# Fitting a helical minibinder to the surface of PilT

The binder covers a largely hydrophobic helical face of the twitching motility protein PilT from Mahella. Glycines leave shallow hollows along the central helix, and charged side chains line the rim.

Target sequence: MLNVIFGETGSGKTKKMIDMANKAAESCKGDIVFIDDGKRYMYDLIHQVRFIDASEFKLDDPRVLYGFLCGIIARDFDIDMIFIDDFLKLVNMELDELDEFFSSLDQLSERIGVRIVADVSASPQNIPAFLNKYLIIEE

Starting binder, 68 residues: GKTLLERFAELLEGAPFDGLDDLREAGLEALEEAIENGELDEEDDSEEADEAFFKVIVDAAKEYIENQ

Predicted structure:
Amino acid sequence: MLNVIFGETGSGKTKKMIDMANKAAESCKGDIVFIDDGKRYMYDLIHQVRFIDASEFKLDDPRVLYGFLCGIIARDFDIDMIFIDDFLKLVNMELDELDEFFSSLDQLSERIGVRIVADVSASPQNIPAFLNKYLIIEE
Amino acid sequence: GKTLLERFAELLEGAPFDGLDDLREAGLEALEEAIENGELDEEDDSEEADEAFFKVIVDAAKEYIENQ
Repeated sequence: MLNVIFGETGSGKTKKMIDMANKAAESCKGDIVFIDDGKRYMYDLIHQVRFIDASEFKLDDPRVLYGFLCGIIARDFDIDMIFIDDFLKLVNMELDELDEFFSSLDQLSERIGVRIVADVSASPQNIPAFLNKYLIIEE
Repeated sequence: GKTLLERFAELLEGAPFDGLDDLREAGLEALEEAIENGELDEEDDSEEADEAFFKVIVDAAKEYIENQ
């Protein structure tokens, strides 16, 4: 299942992602992977979370990101969750262009049994309708 | 069981992106070549080996996209 955390830059999305990853790492039997654009949050994650700095690869295209994710999963058979921080920056796309890509990630997630959580920084005034089915409902 | 190459190929199968079959083949060819040339070791499970494996995939995908 693909889930999306949506909000403006500085709205606390990354902190929420980190809190979710740390909590998951304590409760899940499998591996928790956290993908970020840089290392600035690496030390906020507990040791059990596998951190991957995607900036070193300069993905820049959703098809490249898809292959990258498949590579990570191929190398590690025990992944339960993948967290992707700063998603739009990694793929160099506009939000309203992501419908098919998100559908592809959701299908991959369901087929292999890996939960994917992505944060998306954008203006809340024009949320595309396709995004609604992925949005996390917070309590 | 399945090799890393077989698992990678299966993960890409059925993805709905246009041209993904060609991207899959480019990635597989690059991985096979890197293993044959000794640039990748399938038995090495270090973090450095992971990064090398991911880099081969990413570079192959970027090259394919640039040549479209």

All structures and binding effects here are predictions from modelled interfaces, not measurements. Each round edits the template, meaning the best design so far, and only an improvement replaces it.

## The helix 3 rim and the binder's loops

Round 1 is R7E+K62V, under which predicted affinity does not move. Binder Glu7 still touches the target's Phe77 but lacks the arginine's hydrogen bond to Ile73. Binder Val62 keeps contact with target Lys58 and Val64 while giving up the lysine's backbone hydrogen bonds. Those bonds appear dispensable, unless the edits offset each other.

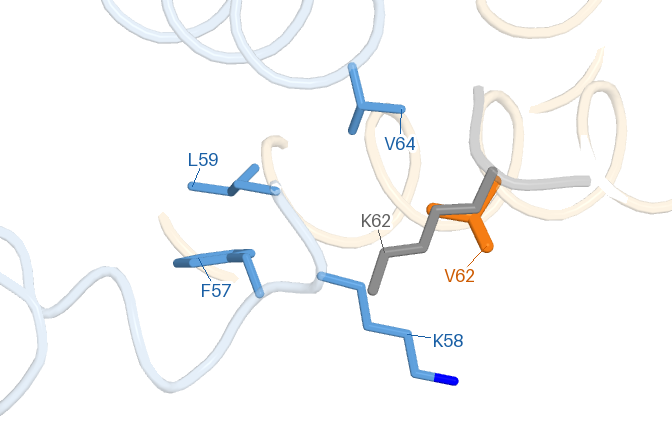
K62V near target Phe57, Lys58, Leu59 and Val64, with the old side chain gray, the new one orange and target residues blue. Only one of the repeated predictions is pictured each time, with dashes for its possible hydrogen bonds; the text goes by what most predictions agree on, which may be fewer bonds.

In round 2, the binder carrying P16A+S46V computationally binds far less favorably than the template. Binder Pro16 rests on target Ser104, whereas Ser46 only grazes target Arg75. The variant has no reliable pose; losing proline's rigidity may loosen the loop, but either edit could be responsible.

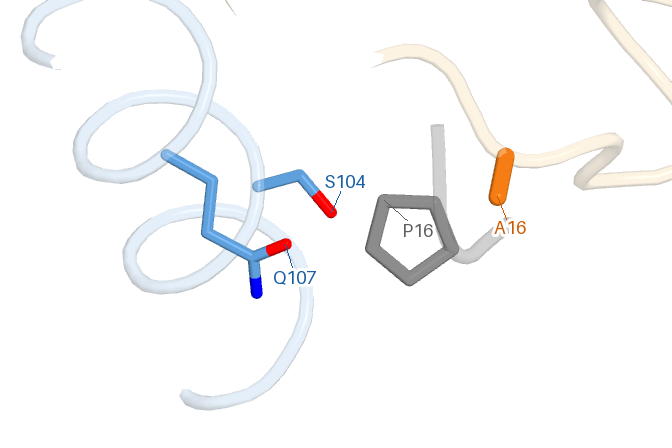
P16A beside target Ser104 and Gln107, with the variant laid onto the earlier pose.

Round 3 makes K62N, and the predicted hold tightens. Binder Asn62 retains a hydrogen bond to the backbone of target Lys58 and lies against Val64, while binder Glu66 gains a salt bridge to Lys58. A short, neutral side chain may suit this positively charged neighbor. K62N joins the template.

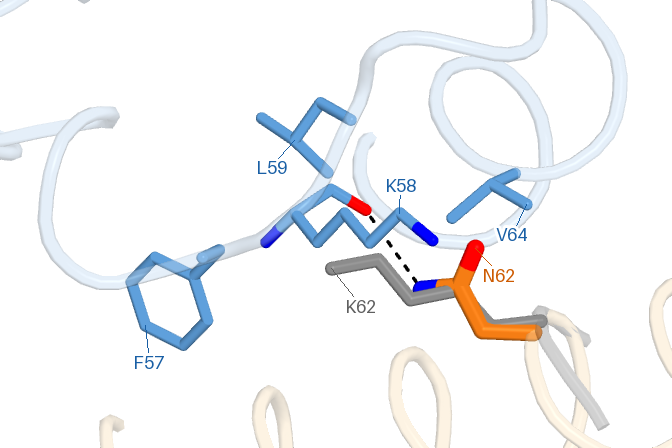
K62N among target Phe57, Lys58, Leu59 and Val64.

Under round 4's D44A+N62V, predicted affinity stays level. The binder's residue 44 bonds to target Arg75 through its backbone, which alanine can do too. Binder Val62 loses the hydrogen bond but preserves the packing on target Lys58 and Val64.

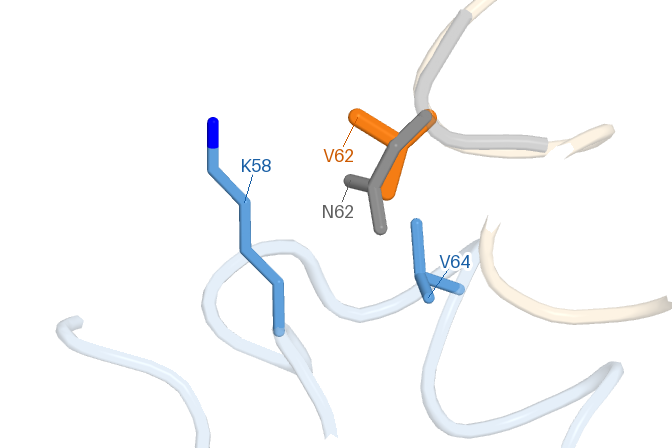
N62V beside target Lys58 and Val64.

## The central helix and its borders

Round 5 brings L12F+I57V, which computationally binds better than the template. Binder Phe12 keeps the leucine's contacts with target Tyr66 and Cys70 and extends over Gly67, where binder Val57 also settles. A flat ring plausibly suits the backbone that glycine leaves exposed. Credit cannot be divided here, and both edits carry forward.

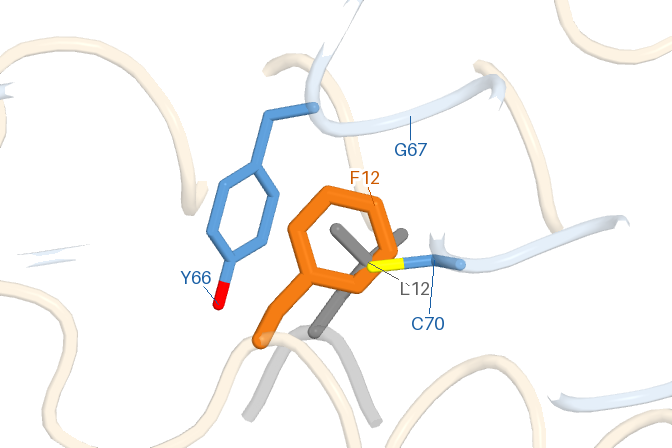
L12F against target Tyr66, Gly67 and Cys70.

Round 6 tries N62K, leaving the predicted hold neither tighter nor looser. Binder Lys62 regains its bond to the backbone of target Phe57, while binder Phe12 slips off target Gly67. Asparagine's earlier advantage seems to depend on context; it stays in the template.

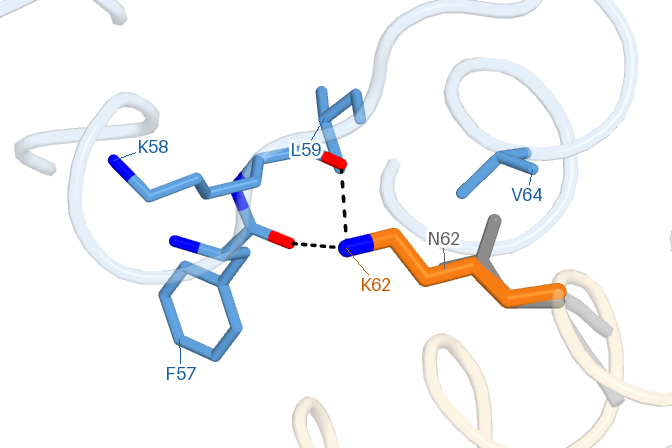
N62K near target Phe57, Lys58, Leu59 and Val64.

Under D45E in round 7, predicted affinity is essentially unchanged. Either acid on this binder loop only brushes target Arg75, so the extra methylene finds nothing new to engage.

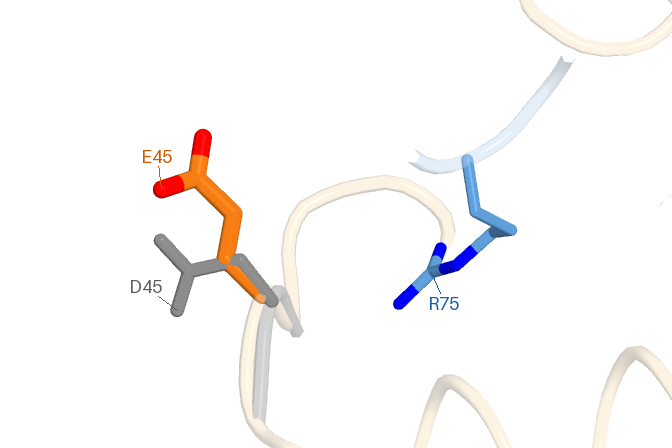
D45E near target Arg75.

Round 8's L4V+F8S computationally binds far worse than the template. Binder Val4 retains contact with target Ala74 and Arg75, but Ser8 cannot cover Cys70 and Gly71 as phenylalanine does. Binder Leu11 and Phe12 also lose contacts. The missing ring is the likelier cause, although neither edit is tested alone.

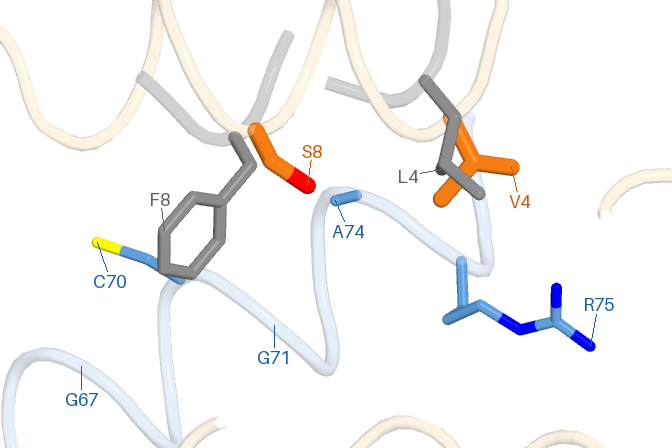
L4V+F8S facing target Gly67, Cys70, Gly71, Ala74 and Arg75.

Round 9 makes F8W+E13L, and the modelled grip tightens. Binder Trp8 packs against target Cys70 and Ala74 and hydrogen-bonds to the Gly67 backbone, using an indole NH that phenylalanine lacks. Binder Leu13 preserves a backbone bond to target Arg111. The contacts point toward tryptophan without isolating it, and both edits enter the template.

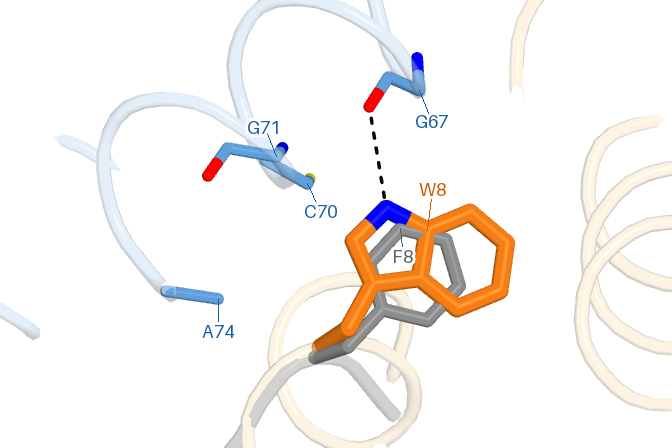
F8W among target Gly67, Cys70, Gly71 and Ala74.

## The charged rim

Under D50E+N62Y in round 10, predicted affinity falls. Binder Glu50 keeps the salt bridge to target Arg50 but loses the one to Arg75. Binder Tyr62 adds hydrogen bonds to target Asp60 and Asp61, yet binder Val58 leaves target Leu59 and Phe68. New rim bonds may be poor compensation for disturbed packing.

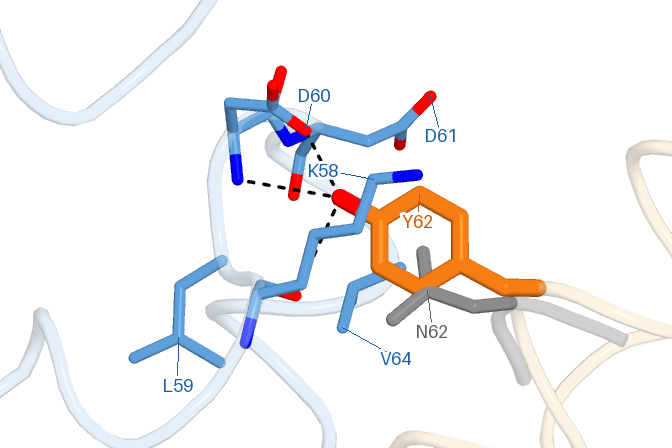
N62Y near target Lys58, Leu59, Asp60, Asp61 and Val64.

In round 11, E10G computationally binds less well than the template. Binder Glu10 only skims target Arg111 and glycine makes no steady contact, so contacts explain little. Glycine may destabilize the binder's first helix, or the acid may supply longer-range attraction.

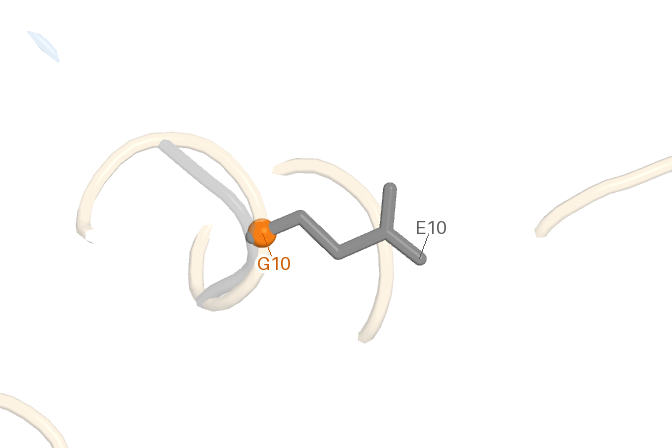
E10G, with no target residue close enough to draw.

Round 12 makes D50W+F53Y, and the predicted hold is far looser. Binder Trp50 spreads over target Arg50, Ile72, Arg75 and Asp76 but forfeits both salt bridges. Binder Tyr53 adds a bond to the target's Gly71 backbone, while Trp8 shifts and loses its bond to Gly67. Lost charge pairing and crowding could both contribute.

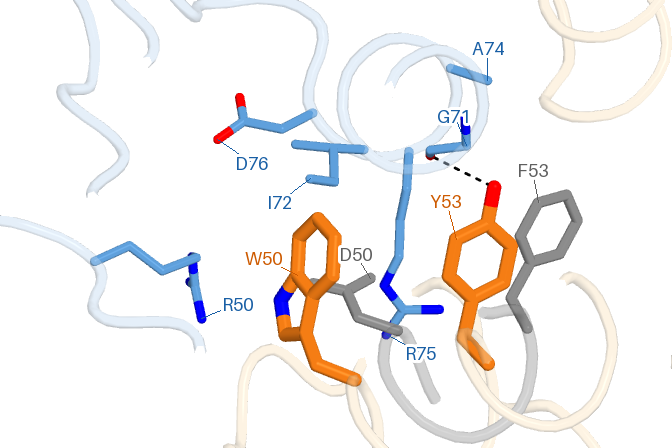
D50W+F53Y around target Arg50, Gly71, Ile72, Arg75 and Asp76.

## The hydrophobic face and its flanks

Under round 13's L20F+F53W, predicted affinity drops sharply. Binder Leu20 nestles against target Arg63 and Tyr66, but phenylalanine finds no stable partner. Binder Trp53 keeps target Arg75 and leaves Gly71. Both replacements may be too bulky for their sites.

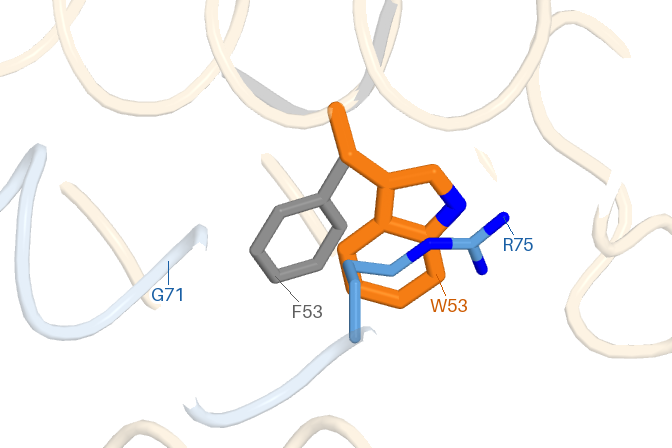
F53W beside target Gly71 and Arg75.

Round 14's P16M+D50L computationally binds much worse than the template. Binder residue 16 leaves target Ser104 and Gln107 and ends up loosely near Gly67 and Phe68, suggesting a shifted pose. Binder Leu50 touches target Arg75 but cannot form salt bridges. Either loss could matter.

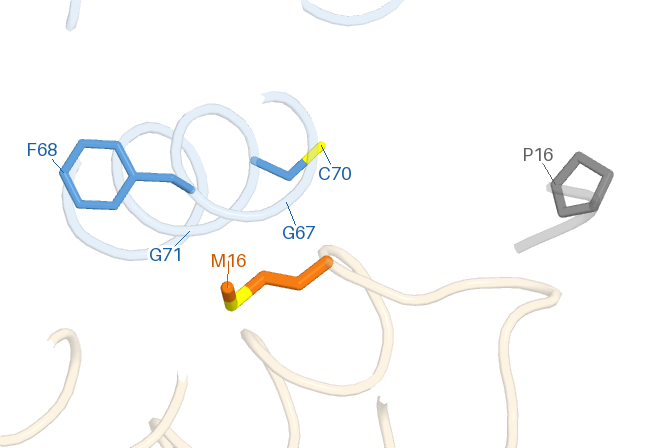
P16M near target Gly67, Phe68, Cys70 and Gly71, with the old binder laid onto the new pose.

Round 15 makes L4S, which loosens the predicted hold. Binder Ser4 hydrogen-bonds to target Arg75 but surrenders leucine's packing there and on Ala74. Binder Arg7 and Trp8 also lose their contacts with Ala74. An exposed hydrogen bond apparently cannot replace this nonpolar cover.

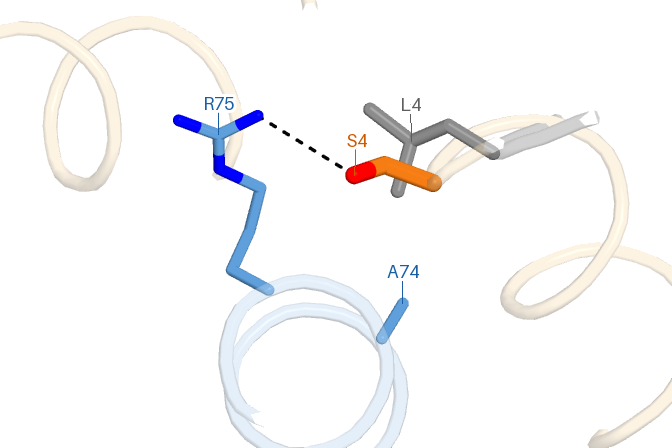
L4S beside target Ala74 and Arg75.

Under L11M+F54Y in round 16, predicted affinity holds steady. Binder Met11 keeps leucine's contacts and adds target Ile112; Tyr54 keeps phenylalanine's and adds target Arg75. Binder Leu4 and Trp8 lose target Ala74, however, so gains and losses may cancel.

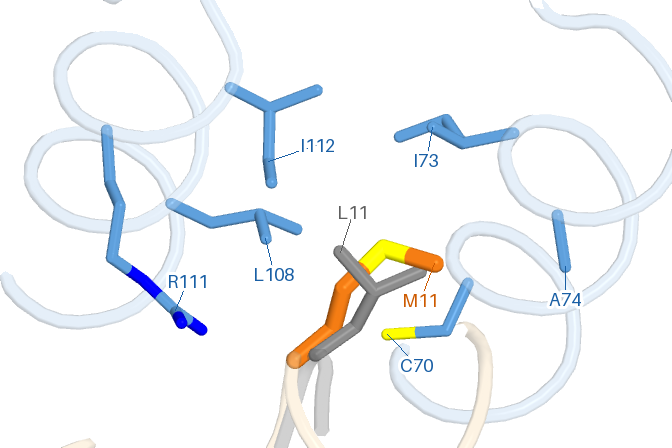
L11M among target Cys70, Ile73, Ala74, Leu108, Arg111 and Ile112.

In round 17, L20F alone computationally binds worse than the template. Binder Phe20 again fails to engage target Arg63 and Tyr66, and binder Pro16 and Phe17 lose contacts nearby. Leucine's shape seems to fit better. The steeper drop in round 13 suggests F53W adds a cost of its own.

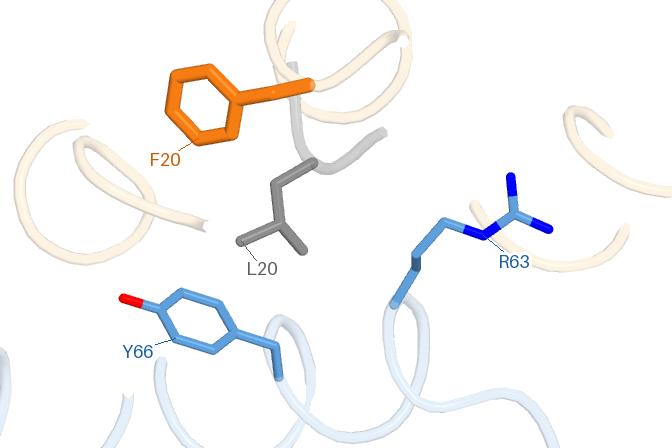
L20F near target Arg63 and Tyr66.

Round 18 makes F54M, and the modelled hold weakens. Binder Met54 still reaches target Phe57, Phe68 and Ile72 but uncovers Gly71. Since phenylalanine and tyrosine both cover that glycine, a broad ring probably fills this pocket better than a flexible chain.

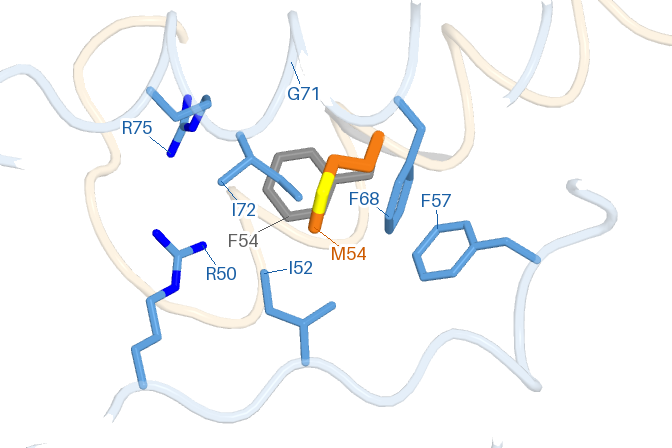
F54M in the pocket around target Phe57, Phe68, Gly71 and Ile72.

Under F12L+N62K in round 19, predicted affinity falls steeply. Binder Leu12 no longer reaches target Gly67, and binder Leu11 loses target Tyr66 and Leu108. Binder Lys62 bonds to the target's Phe57 and Lys58 backbones as in round 6, where it is neutral. That implicates the loss of Phe12, though the template has since changed.

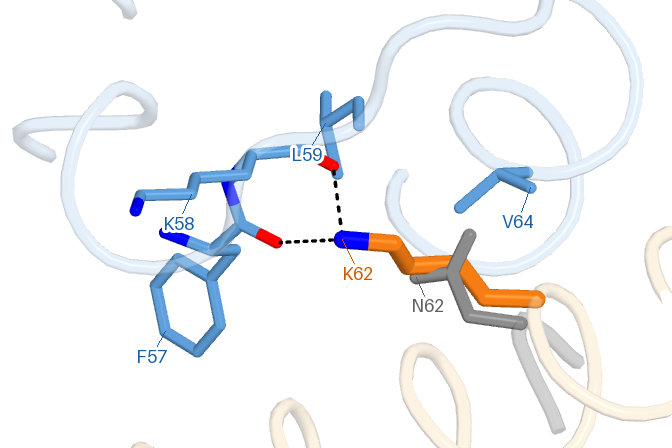
N62K beside target Phe57, Lys58, Leu59 and Val64.

## The whole interface

The best design is the round 9 template, carrying F8W+L12F+E13L+I57V+K62N, and it is predicted to bind far better than the start.

Its sequence: GKTLLERWAELFLGAPFDGLDDLREAGLEALEEAIENGELDEEDDSEEADEAFFKVVVDAANEYIENQ

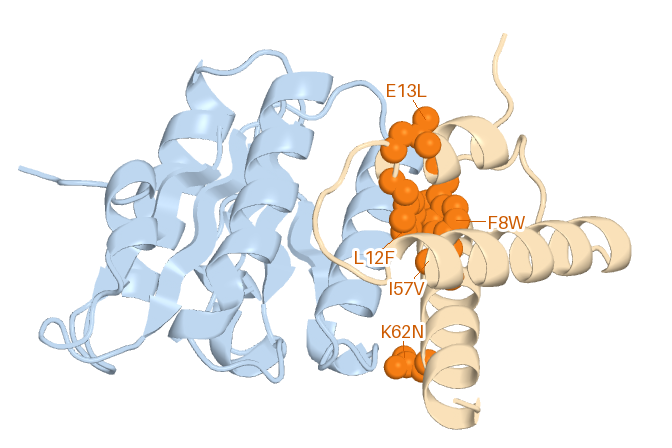
The final complex, with the target pale blue, the binder pale orange and side chains that differ from the start as orange spheres.

The predictions favor aromatic cover over the target's central helix, especially Gly67, Cys70 and Gly71. On the binder, that means Trp8, Phe12, Phe53 and a ring at 54, where tyrosine also appears acceptable. Around them, the favored design has aliphatic side chains: Leu4 on target Ala74, leucine or possibly methionine at 11, and Leu20 against target Arg63 and Tyr66.

At the rim, the predictions favor keeping binder Pro16 against target Ser104 and binder Asp50 between target Arg50 and Arg75, though both are only ever edited alongside another position. Binder positions 44, 45 and 62 look more tolerant, with asparagine at 62 helping in one context.

They argue against small polar residues at binder positions 4 and 8, glycine at 10, larger rings at 20 and 53, and trading hydrophobic packing for extra hydrogen bonds at the edge.